# Antibody Fv design against an AraC/XylS-type helix-turn-helix protein

The target was an HTH araC/xylS-type domain-containing protein from the Bacteroidota/Chlorobiota group.

Target sequence: MTIYQAEINRIKRNCYSNKSRINTVVEARRSIEHSFDKALTLNLLSHHCFTSKYHLLRLFKRYYGQTPTQYLTEKRISIAKELLTNGYNVTDTCYEIGIESPSSFSTLFKMHTGVTPSQ

Starting Fv, with each chain numbered sequentially: VH: DVQLQESGPSLVKPSQTLSLTCSVTGDSISSNYWSWIRKFPGNRLEYMGYVIDPSSSNYNPSLKSRISITRDTSKNQYYLDLNSVTTEDTATYYCANLTFEYWGQGTLVTVSA VL: DIVLTQSPATLSVTPGNSVSLSCRASQSIEDDLHWYQQKSHESPRLLIKYADTLESGIPSRFRGRGRGTRFRLSINSVETEDFGMYFCQQEYSEISTFGGGTKLEIK

Predicted structure:
Amino acid sequence: MTIYQAEINRIKRNCYSNKSRINTVVEARRSIEHSFDKALTLNLLSHHCFTSKYHLLRLFKRYYGQTPTQYLTEKRISIAKELLTNGYNVTDTCYEIGIESPSSFSTLFKMHTGVTPSQ
Amino acid sequence: DVQLQESGPSLVKPSQTLSLTCSVTGDSISSNYWSWIRKFPGNRLEYMGYVIDPSSSNYNPSLKSRISITRDTSKNQYYLDLNSVTTEDTATYYCANLTFEYWGQGTLVTVSA
Amino acid sequence: DIVLTQSPATLSVTPGNSVSLSCRASQSIEDDLHWYQQKSHESPRLLIKYADTLESGIPSRFRGRGRGTRFRLSINSVETEDFGMYFCQQEYSEISTFGGGTKLEIK
Repeated sequence: MTIYQAEINRIKRNCYSNKSRINTVVEARRSIEHSFDKALTLNLLSHHCFTSKYHLLRLFKRYYGQTPTQYLTEKRISIAKELLTNGYNVTDTCYEIGIESPSSFSTLFKMHTGVTPSQ
Repeated sequence: DVQLQESGPSLVKPSQTLSLTCSVTGDSISSNYWSWIRKFPGNRLEYMGYVIDPSSSNYNPSLKSRISITRDTSKNQYYLDLNSVTTEDTATYYCANLTFEYWGQGTLVTVSA
Repeated sequence: DIVLTQSPATLSVTPGNSVSLSCRASQSIEDDLHWYQQKSHESPRLLIKYADTLESGIPSRFRGRGRGTRFRLSINSVETEDFGMYFCQQEYSEISTFGGGTKLEIK
């Protein structure tokens, strides 16, 4: 706990400088890249980075050009394209990329690719 | 192509509630986050506040408990409610995303007896 | 409350000449200062974000600089489409504020 608390305090101090702002965004991106298949929410990301949702959104947009939610969706759709090409059906694809609803997946997929998953 | 369009009354009487809708097309309202801004006669801009989700809203202190910003993801819309208006609330009202790349075209609301 | 003071209130210029607009903050806002153009009957248009970063699609004749409390927007060789209102905005605090604007008009 003491080591954990010291690390939490270090991260907090780093999030209030330009260098720590960059590190905060890099950590948020890493979380998305490694955990896109989990129930990864803006709440969890902002809590992990010890910042408000407001500041995380602004920082992530500043350095990656997108909101964290947009980045996560693009990552999921990118992986979904690979799975569908490799013969996964829509239901198994949803499970693998962490989207609970096939209808929500189809809508997002068409929005980002121009076609439905079955195409 | 994200587009925002304000709608609502153009005339509101003093002491009533001003209610406006922002309709968003070309993107899901859940993939971005949303603000209201107004421009007074004389070209002064005022940031009114934002909504991220029902538990994460913040408002300009000058508007305090008079303002509420909410959203409805099923309709792809978000809303402004401004209570107890006076003639000083006469302005052009804009919706915009939180980082201000996308703006509605604005709607003039006049508060007069 | 962070007050942004823009000067001058009005700036008259002949096309082809260069101008510089000022924005001063009542406290340090680091580089969290953004510039907007608004023409009559249009919505504000983002020009410069974070004091010096040109928004995509904005002509390179626009340039921002500054940090802390003093910021400037420069327009090199003003063109006729550049006339209108210019606003600075801070997002250092969660509740943003705007400057009072500078009107750029033809001389």

All structures and changes in binding described here were computed, and none was confirmed by measurement.

## Step 1: heavy-chain I52L

Heavy-chain I52L, in CDR-H2, was expected to reduce affinity. Ile52 had rested against the target's Lys53, Tyr54 and Leu57, but the leucine variant could not be placed reliably. The two residues differ only in branching, so shape may have mattered here as well as hydrophobicity. The starting design remained the running best.

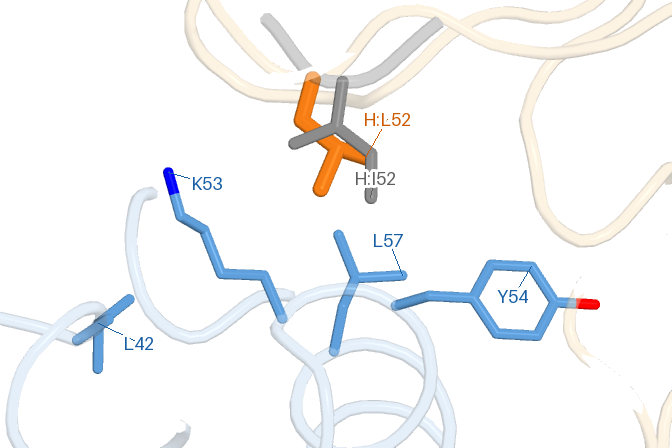
Heavy-chain I52L near target Lys53, Tyr54 and Leu57, with the old side chain gray, the new one orange and target residues blue. In every panel, a dashed line is a polar contact in that particular model; a bond that most other predictions lack is treated as absent in the text.

## Step 2: heavy-chain S28L, light-chain S93T and E94D

Heavy-chain S28L with light-chain S93T and E94D came out behind in the prediction. In CDR-L3, Glu94 had hydrogen-bonded to target Ser52 and lain against Tyr54, which Ser93 only grazed. Heavy-chain Ser28 had no stable contact. A shorter aspartate might have failed to reach Ser52, but the variant's pose was too uncertain to single out any mutation.

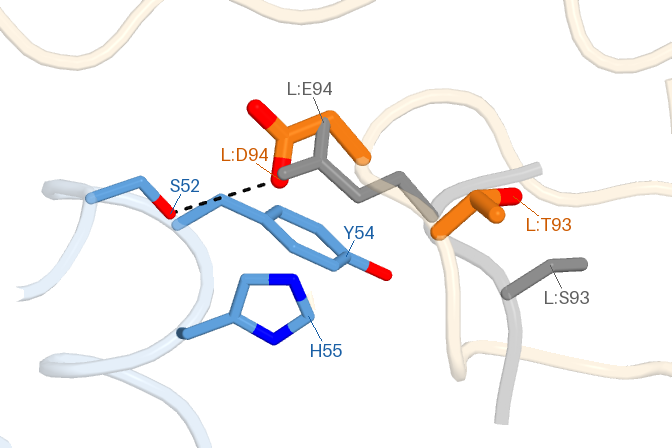
Light-chain E94D and S93T beside target Ser52, Tyr54 and His55.

## Step 3: heavy-chain D27K

Heavy-chain D27K left predicted affinity essentially unchanged and was not kept. Aspartate and lysine alike only brushed target Gln70, although heavy-chain Leu98 gained contact with target Arg58. This CDR-H1 position was probably too peripheral for a charge reversal to matter.

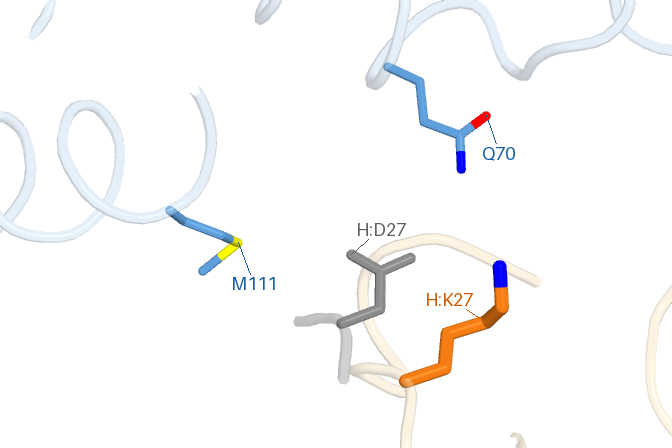
Heavy-chain D27K with target Gln70 and Met111.

## Step 4: heavy-chain S56D, light-chain E30I and E91D

The modelled interface improved with heavy-chain S56D and light-chain E30I and E91D, and this design became the running best. Heavy-chain Asp56 replaced serine's hydrogen bond to target Lys53 with a salt bridge and close packing. Light-chain Ile30 gave up glutamate's salt bridge to target Arg21 and settled against Ser17, while light-chain Asp32 picked up Arg21.

In CDR-L3, Asp91 preserved glutamate's interactions with target Arg58 and added a backbone hydrogen bond to Tyr54, as did neighboring Ser93. Light-chain Tyr50 lost its hydrogen bond to Arg58. The acidic residues seemed better matched to this basic surface, but the gain belonged to the combination.

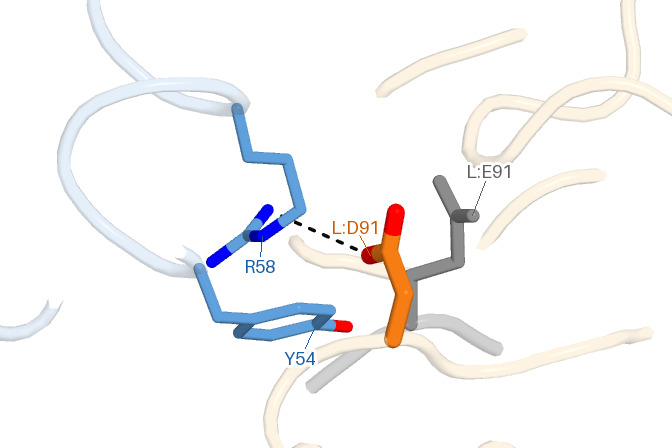
Light-chain E91D beside target Tyr54 and Arg58.

## Step 5: heavy-chain Y33L and D56S, light-chain I30E

Heavy-chain Y33L and D56S with light-chain I30E were computed to be strongly unfavorable, and no dependable pose emerged. The last two mutations reversed part of step 4, removing the residues that had engaged target Lys53 and Ser17. Y33L replaced a CDR-H1 ring that had touched target Leu42, Leu57 and Thr67. Their separate costs could not be determined.

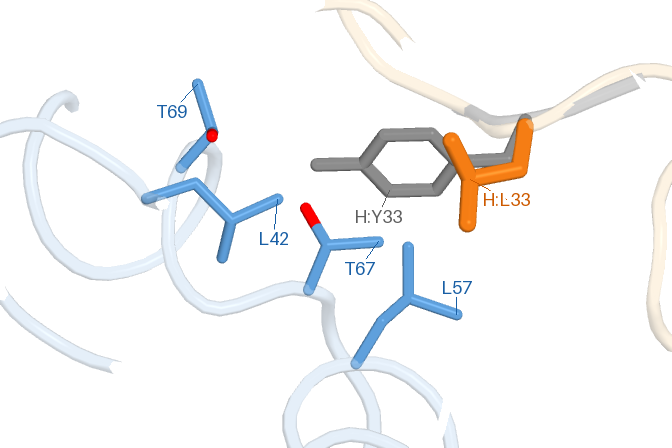
Heavy-chain Y33L, laid onto the earlier design's pose, near target Leu42, Leu57, Thr67 and Thr69.

## Step 6: light-chain I30N, D32E and S93L

Together, light-chain I30N, D32E and S93L were expected to reduce affinity. Asn30 lost isoleucine's contact with target Ser17 and only skimmed Arg21. Glu32 retained the salt bridges to target Arg21 and Arg58, and Leu93 retained the backbone hydrogen bond to Tyr54. However, light-chain Asp31 lost its salt bridge to Arg21, so a poorer fit of CDR-L1 was one possible cause.

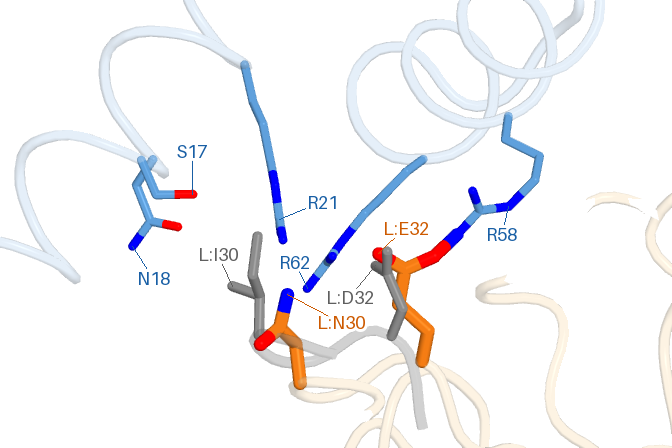
Light-chain D32E and I30N near target Ser17, Arg21 and Arg58.

## Step 7: heavy-chain D56N

With heavy-chain D56N alone, the modelled interface deteriorated. Asparagine still lay against target Lys53 but could not form aspartate's salt bridge. Because the two are nearly the same size, this comparison pointed to the value of the negative charge, and Asp56 stayed.

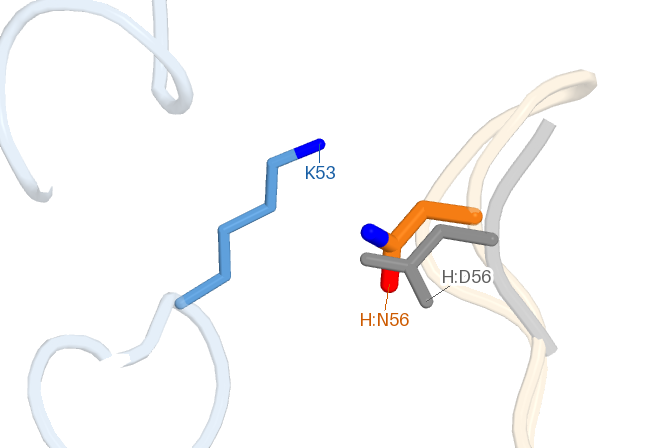
Heavy-chain D56N beside target Lys53.

## Step 8: heavy-chain S31L and N32D, light-chain Y92K

Heavy-chain S31L and N32D with light-chain Y92K came out ahead in the prediction, giving a new running best. In CDR-H1, Ser31 had offered a backbone hydrogen bond to target Gln70. Leu31 made one to Thr67 instead and laid its larger side chain against Thr69 and Thr73. Heavy-chain Asp32 turned asparagine's faint contact with target Lys61 into a salt bridge.

Light-chain Lys92, like the tyrosine before it, stayed marginal near target His55 and Arg58. Elsewhere, heavy-chain Ser28 and Thr99 gained contact with target Met111 and Lys61, respectively. The contacts suggested that CDR-H1 drove the gain, though this step isolated no mutation.

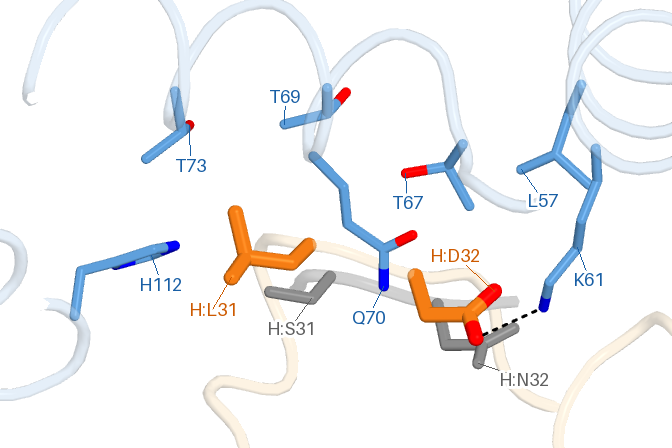
Heavy-chain S31L and N32D near target Lys61, Thr67, Thr69, Gln70 and Thr73.

## Step 9: light-chain Y50R

Light-chain Y50R, in CDR-L2, was computed to be unfavorable. Arginine kept tyrosine's contact with target Arg62 and also reached Tyr63, but it brought positive charge to an already basic patch. Repulsion may have shifted the binder, since heavy-chain Leu31, Ile52 and Thr99 lost interactions with target Thr69, Lys53 and Lys61, respectively.

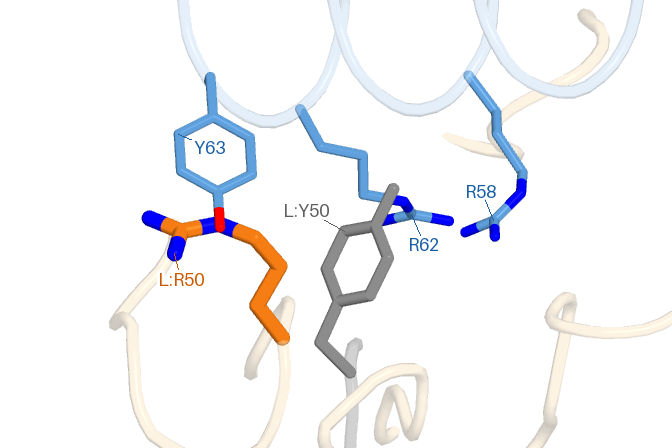
Light-chain Y50R near target Arg58, Arg62 and Tyr63.

## Step 10: light-chain T53E

Light-chain T53E came out about level with the running best in the prediction and was set aside. Threonine had made no lasting contact, whereas glutamate formed a salt bridge with target Arg62. Meanwhile, heavy-chain Leu31 lost touch with target Thr69. An exposed ion pair often adds little, because both partners must shed water to form it.

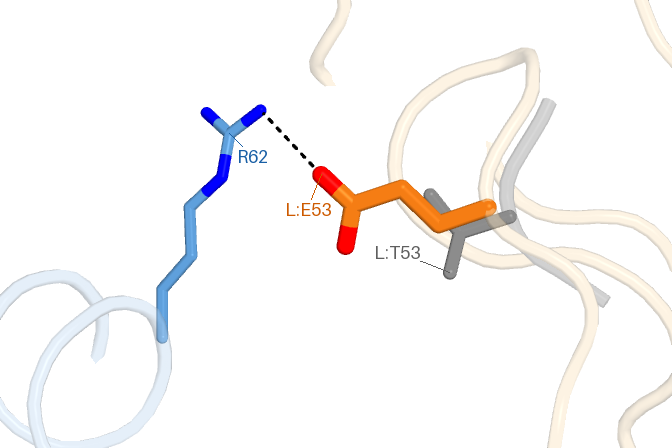
Light-chain T53E beside target Arg62.

## Step 11: heavy-chain Y33G

Heavy-chain Y33G was expected to enhance affinity, and it became the running best. Tyrosine had leaned on target Leu42 and Leu57, while glycine scarcely reached Leu57. Its neighbors gained, however: heavy-chain Leu31 met target Gln70, Asp32 met Thr67, and Ile52 met Tyr54. Removing the ring, or freeing the backbone, probably let the surrounding loops seat more closely.

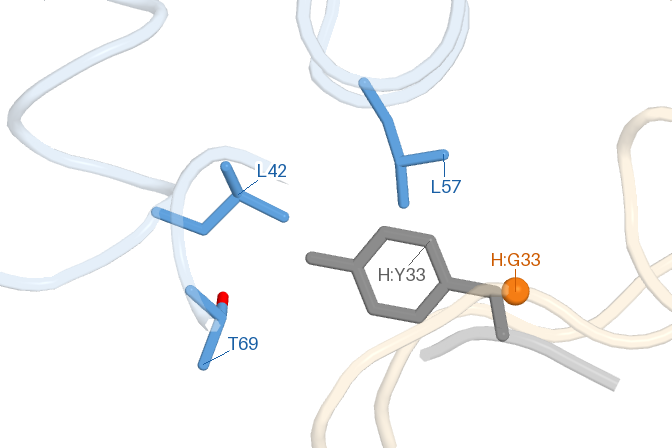
Heavy-chain Y33G near target Leu42, Leu57 and Thr69.

## Step 12: heavy-chain I52S and D56W, light-chain Y50Q

The modelled interface deteriorated sharply with heavy-chain I52S and D56W and light-chain Y50Q. Ser52 lost isoleucine's packing against target Lys53 and Tyr54. Trp56 still touched Lys53, as aspartate had, and light-chain Gln50 still touched Arg62.

Heavy-chain Asp53 and Glu101 also lost their salt bridges to target Lys53 and Lys61, and Thr99 lost its hydrogen bond to Lys61. New hydrogen bonds from heavy-chain Thr99 and light-chain His34 to target Arg62 apparently could not compensate.

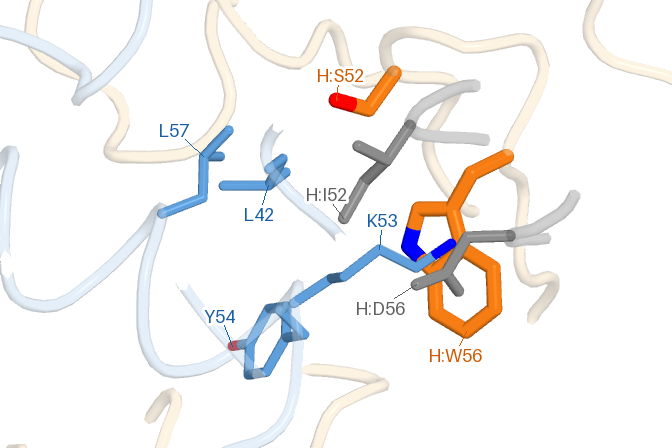
Heavy-chain D56W and I52S near target Lys53, Tyr54 and Leu57.

## Step 13: heavy-chain L31D and T99V, light-chain D32Y

Heavy-chain L31D and T99V with light-chain D32Y fell far behind in the prediction. Heavy-chain Asp31 kept leucine's contacts with target Thr67, Thr69 and Gln70. In CDR-H3, Val99 lacked the hydroxyl that had let threonine hydrogen-bond to target Lys61.

Light-chain Tyr32 forfeited the salt bridges to target Arg21 and Arg58, and neighboring Asp31 lost its bonds to Asn18 and Arg62. Disruption of this polar network was a likely cause, though the mutations were not tested separately.

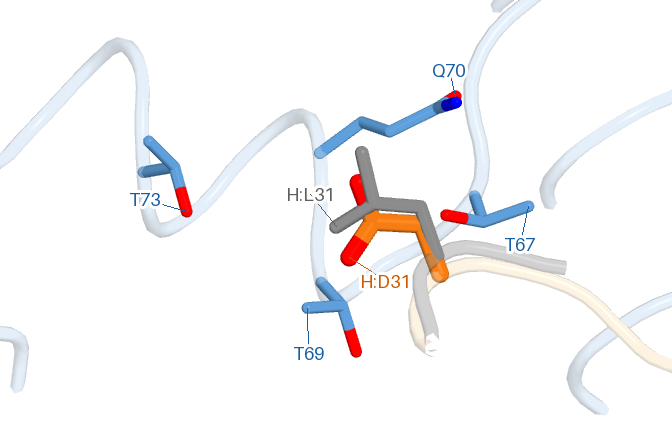
Heavy-chain L31D near target Thr67, Thr69, Gln70 and Thr73.

## Step 14: heavy-chain G33V

Heavy-chain G33V was expected to reduce affinity. Valine made fuller contact with target Leu57 than glycine had, but heavy-chain Asp32, Ile52 and Thr99 lost their packing against target Thr67, Tyr54 and Arg58, respectively. As with tyrosine, a side chain here seemed to cost its neighbors more than it contributed.

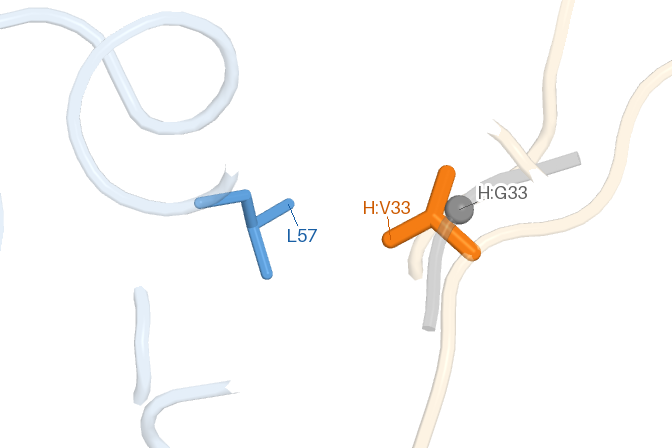
Heavy-chain G33V beside target Leu57.

## Step 15: heavy-chain D32S

Heavy-chain D32S was computed to be unfavorable. Serine lost aspartate's salt bridge to target Lys61 and only grazed Thr67 and Leu57, while heavy-chain Thr99 lost its packing against Lys61. This single mutation supported the inference that Asp32 had contributed to the gain in step 8.

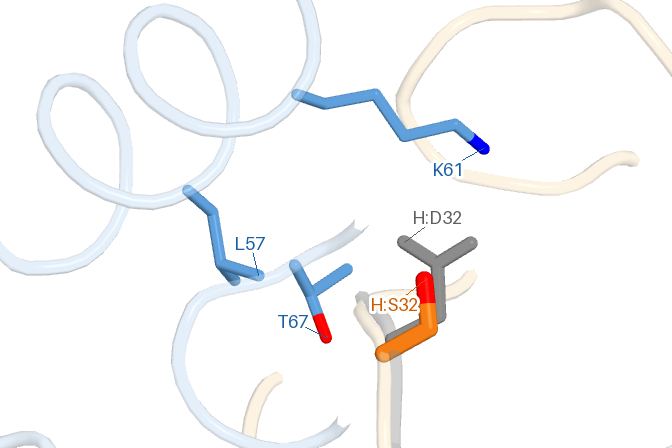
Heavy-chain D32S near target Leu57, Lys61 and Thr67.

## Step 16: heavy-chain D32S and I52E, light-chain K92S

A large drop in affinity was expected from heavy-chain D32S and I52E with light-chain K92S. Ser32 again lacked the salt bridge to target Lys61. Glu52 left target Lys53 and Tyr54 for Leu42 and Leu57, hydrogen-bonding to Thr69, and heavy-chain Asp53 lost its salt bridge to Lys53. Light-chain Ser92 gained a backbone hydrogen bond to target His55. Placing a carboxylate among leucines may have compounded the cost of D32S.

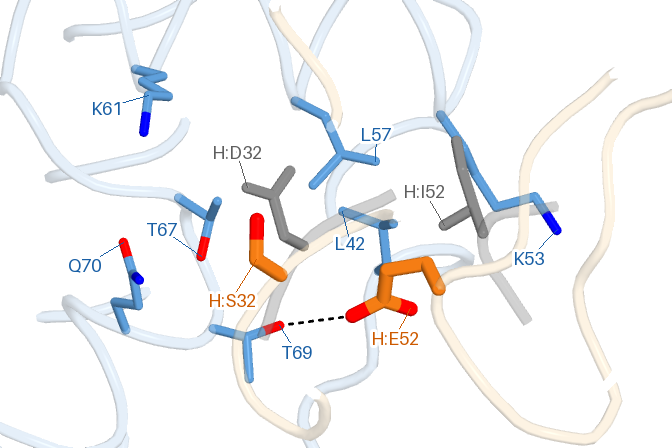
Heavy-chain I52E and D32S near target Leu42, Lys53, Leu57, Lys61 and Thr69.

## Step 17: light-chain Y50N

Light-chain Y50N was computed to be roughly neutral, so tyrosine stayed. Asparagine lay against target Arg62 just as the ring had. Alongside step 9, this suggested that the position did not need an aromatic residue but tolerated positive charge poorly.

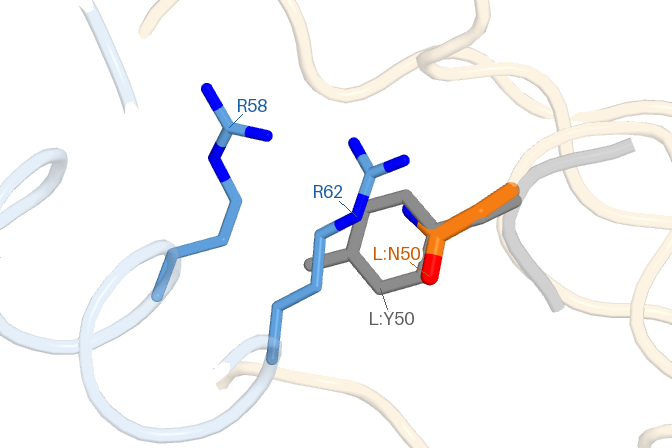
Light-chain Y50N near target Arg58 and Arg62.

## Step 18: light-chain S28G

The modelled interface neither improved nor deteriorated appreciably with light-chain S28G, which was not kept. Neither serine nor glycine at this CDR-L1 position made a persistent contact with the target.

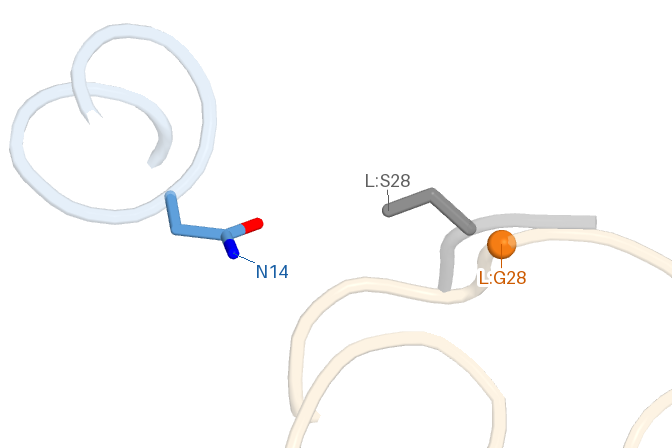
Light-chain S28G with target Asn14.

## The resulting design

The overall best was the design from step 11, carrying heavy-chain S31L, N32D, Y33G and S56D and light-chain E30I, E91D and Y92K. It came out far ahead of the starting design in the prediction, although confidence in its modelled interface was only moderate.

Final sequence: VH: DVQLQESGPSLVKPSQTLSLTCSVTGDSISLDGWSWIRKFPGNRLEYMGYVIDPSDSNYNPSLKSRISITRDTSKNQYYLDLNSVTTEDTATYYCANLTFEYWGQGTLVTVSA VL: DIVLTQSPATLSVTPGNSVSLSCRASQSIIDDLHWYQQKSHESPRLLIKYADTLESGIPSRFRGRGRGTRFRLSINSVETEDFGMYFCQQDKSEISTFGGGTKLEIK

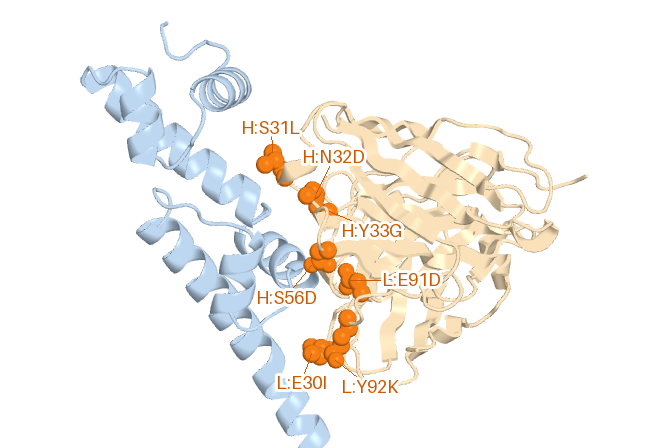
The whole final complex, with the target pale blue, the binder pale orange and side chains that differ from the start as orange spheres.

## What this target wants from a binder

The predictions favored acidic side chains facing the target's basic helices. Heavy-chain Asp53 and Asp56 faced target Lys53, and heavy-chain Asp32 and Glu101 paired with Lys61, assisted by a hydrogen bond from Thr99. Light-chain Asp31, Asp32 and Asp91 together engaged target Arg21, Arg58 and Arg62. Single mutations supported the aspartates at heavy-chain 32 and 56 most directly, although Asp56 showed only packing in the final model.

Around target Tyr54 and Leu57, the models favored a close hydrophobic fit from heavy-chain Tyr50, Ile52 and Leu98, with glycine at 33 apparently leaving room for it. Light-chain Glu94 hydrogen-bonded to nearby target Ser52. Heavy-chain Leu31 and light-chain Ile30 covered the edges, at target Thr69 and Ser17, though neither was tested alone.

The predictions argued against larger residues at heavy-chain 33, replacing heavy-chain Ile52 even with leucine, removing the acids facing the target's lysines and arginines, and putting arginine at light-chain 50. Peripheral mutations made little difference, even when one added a salt bridge.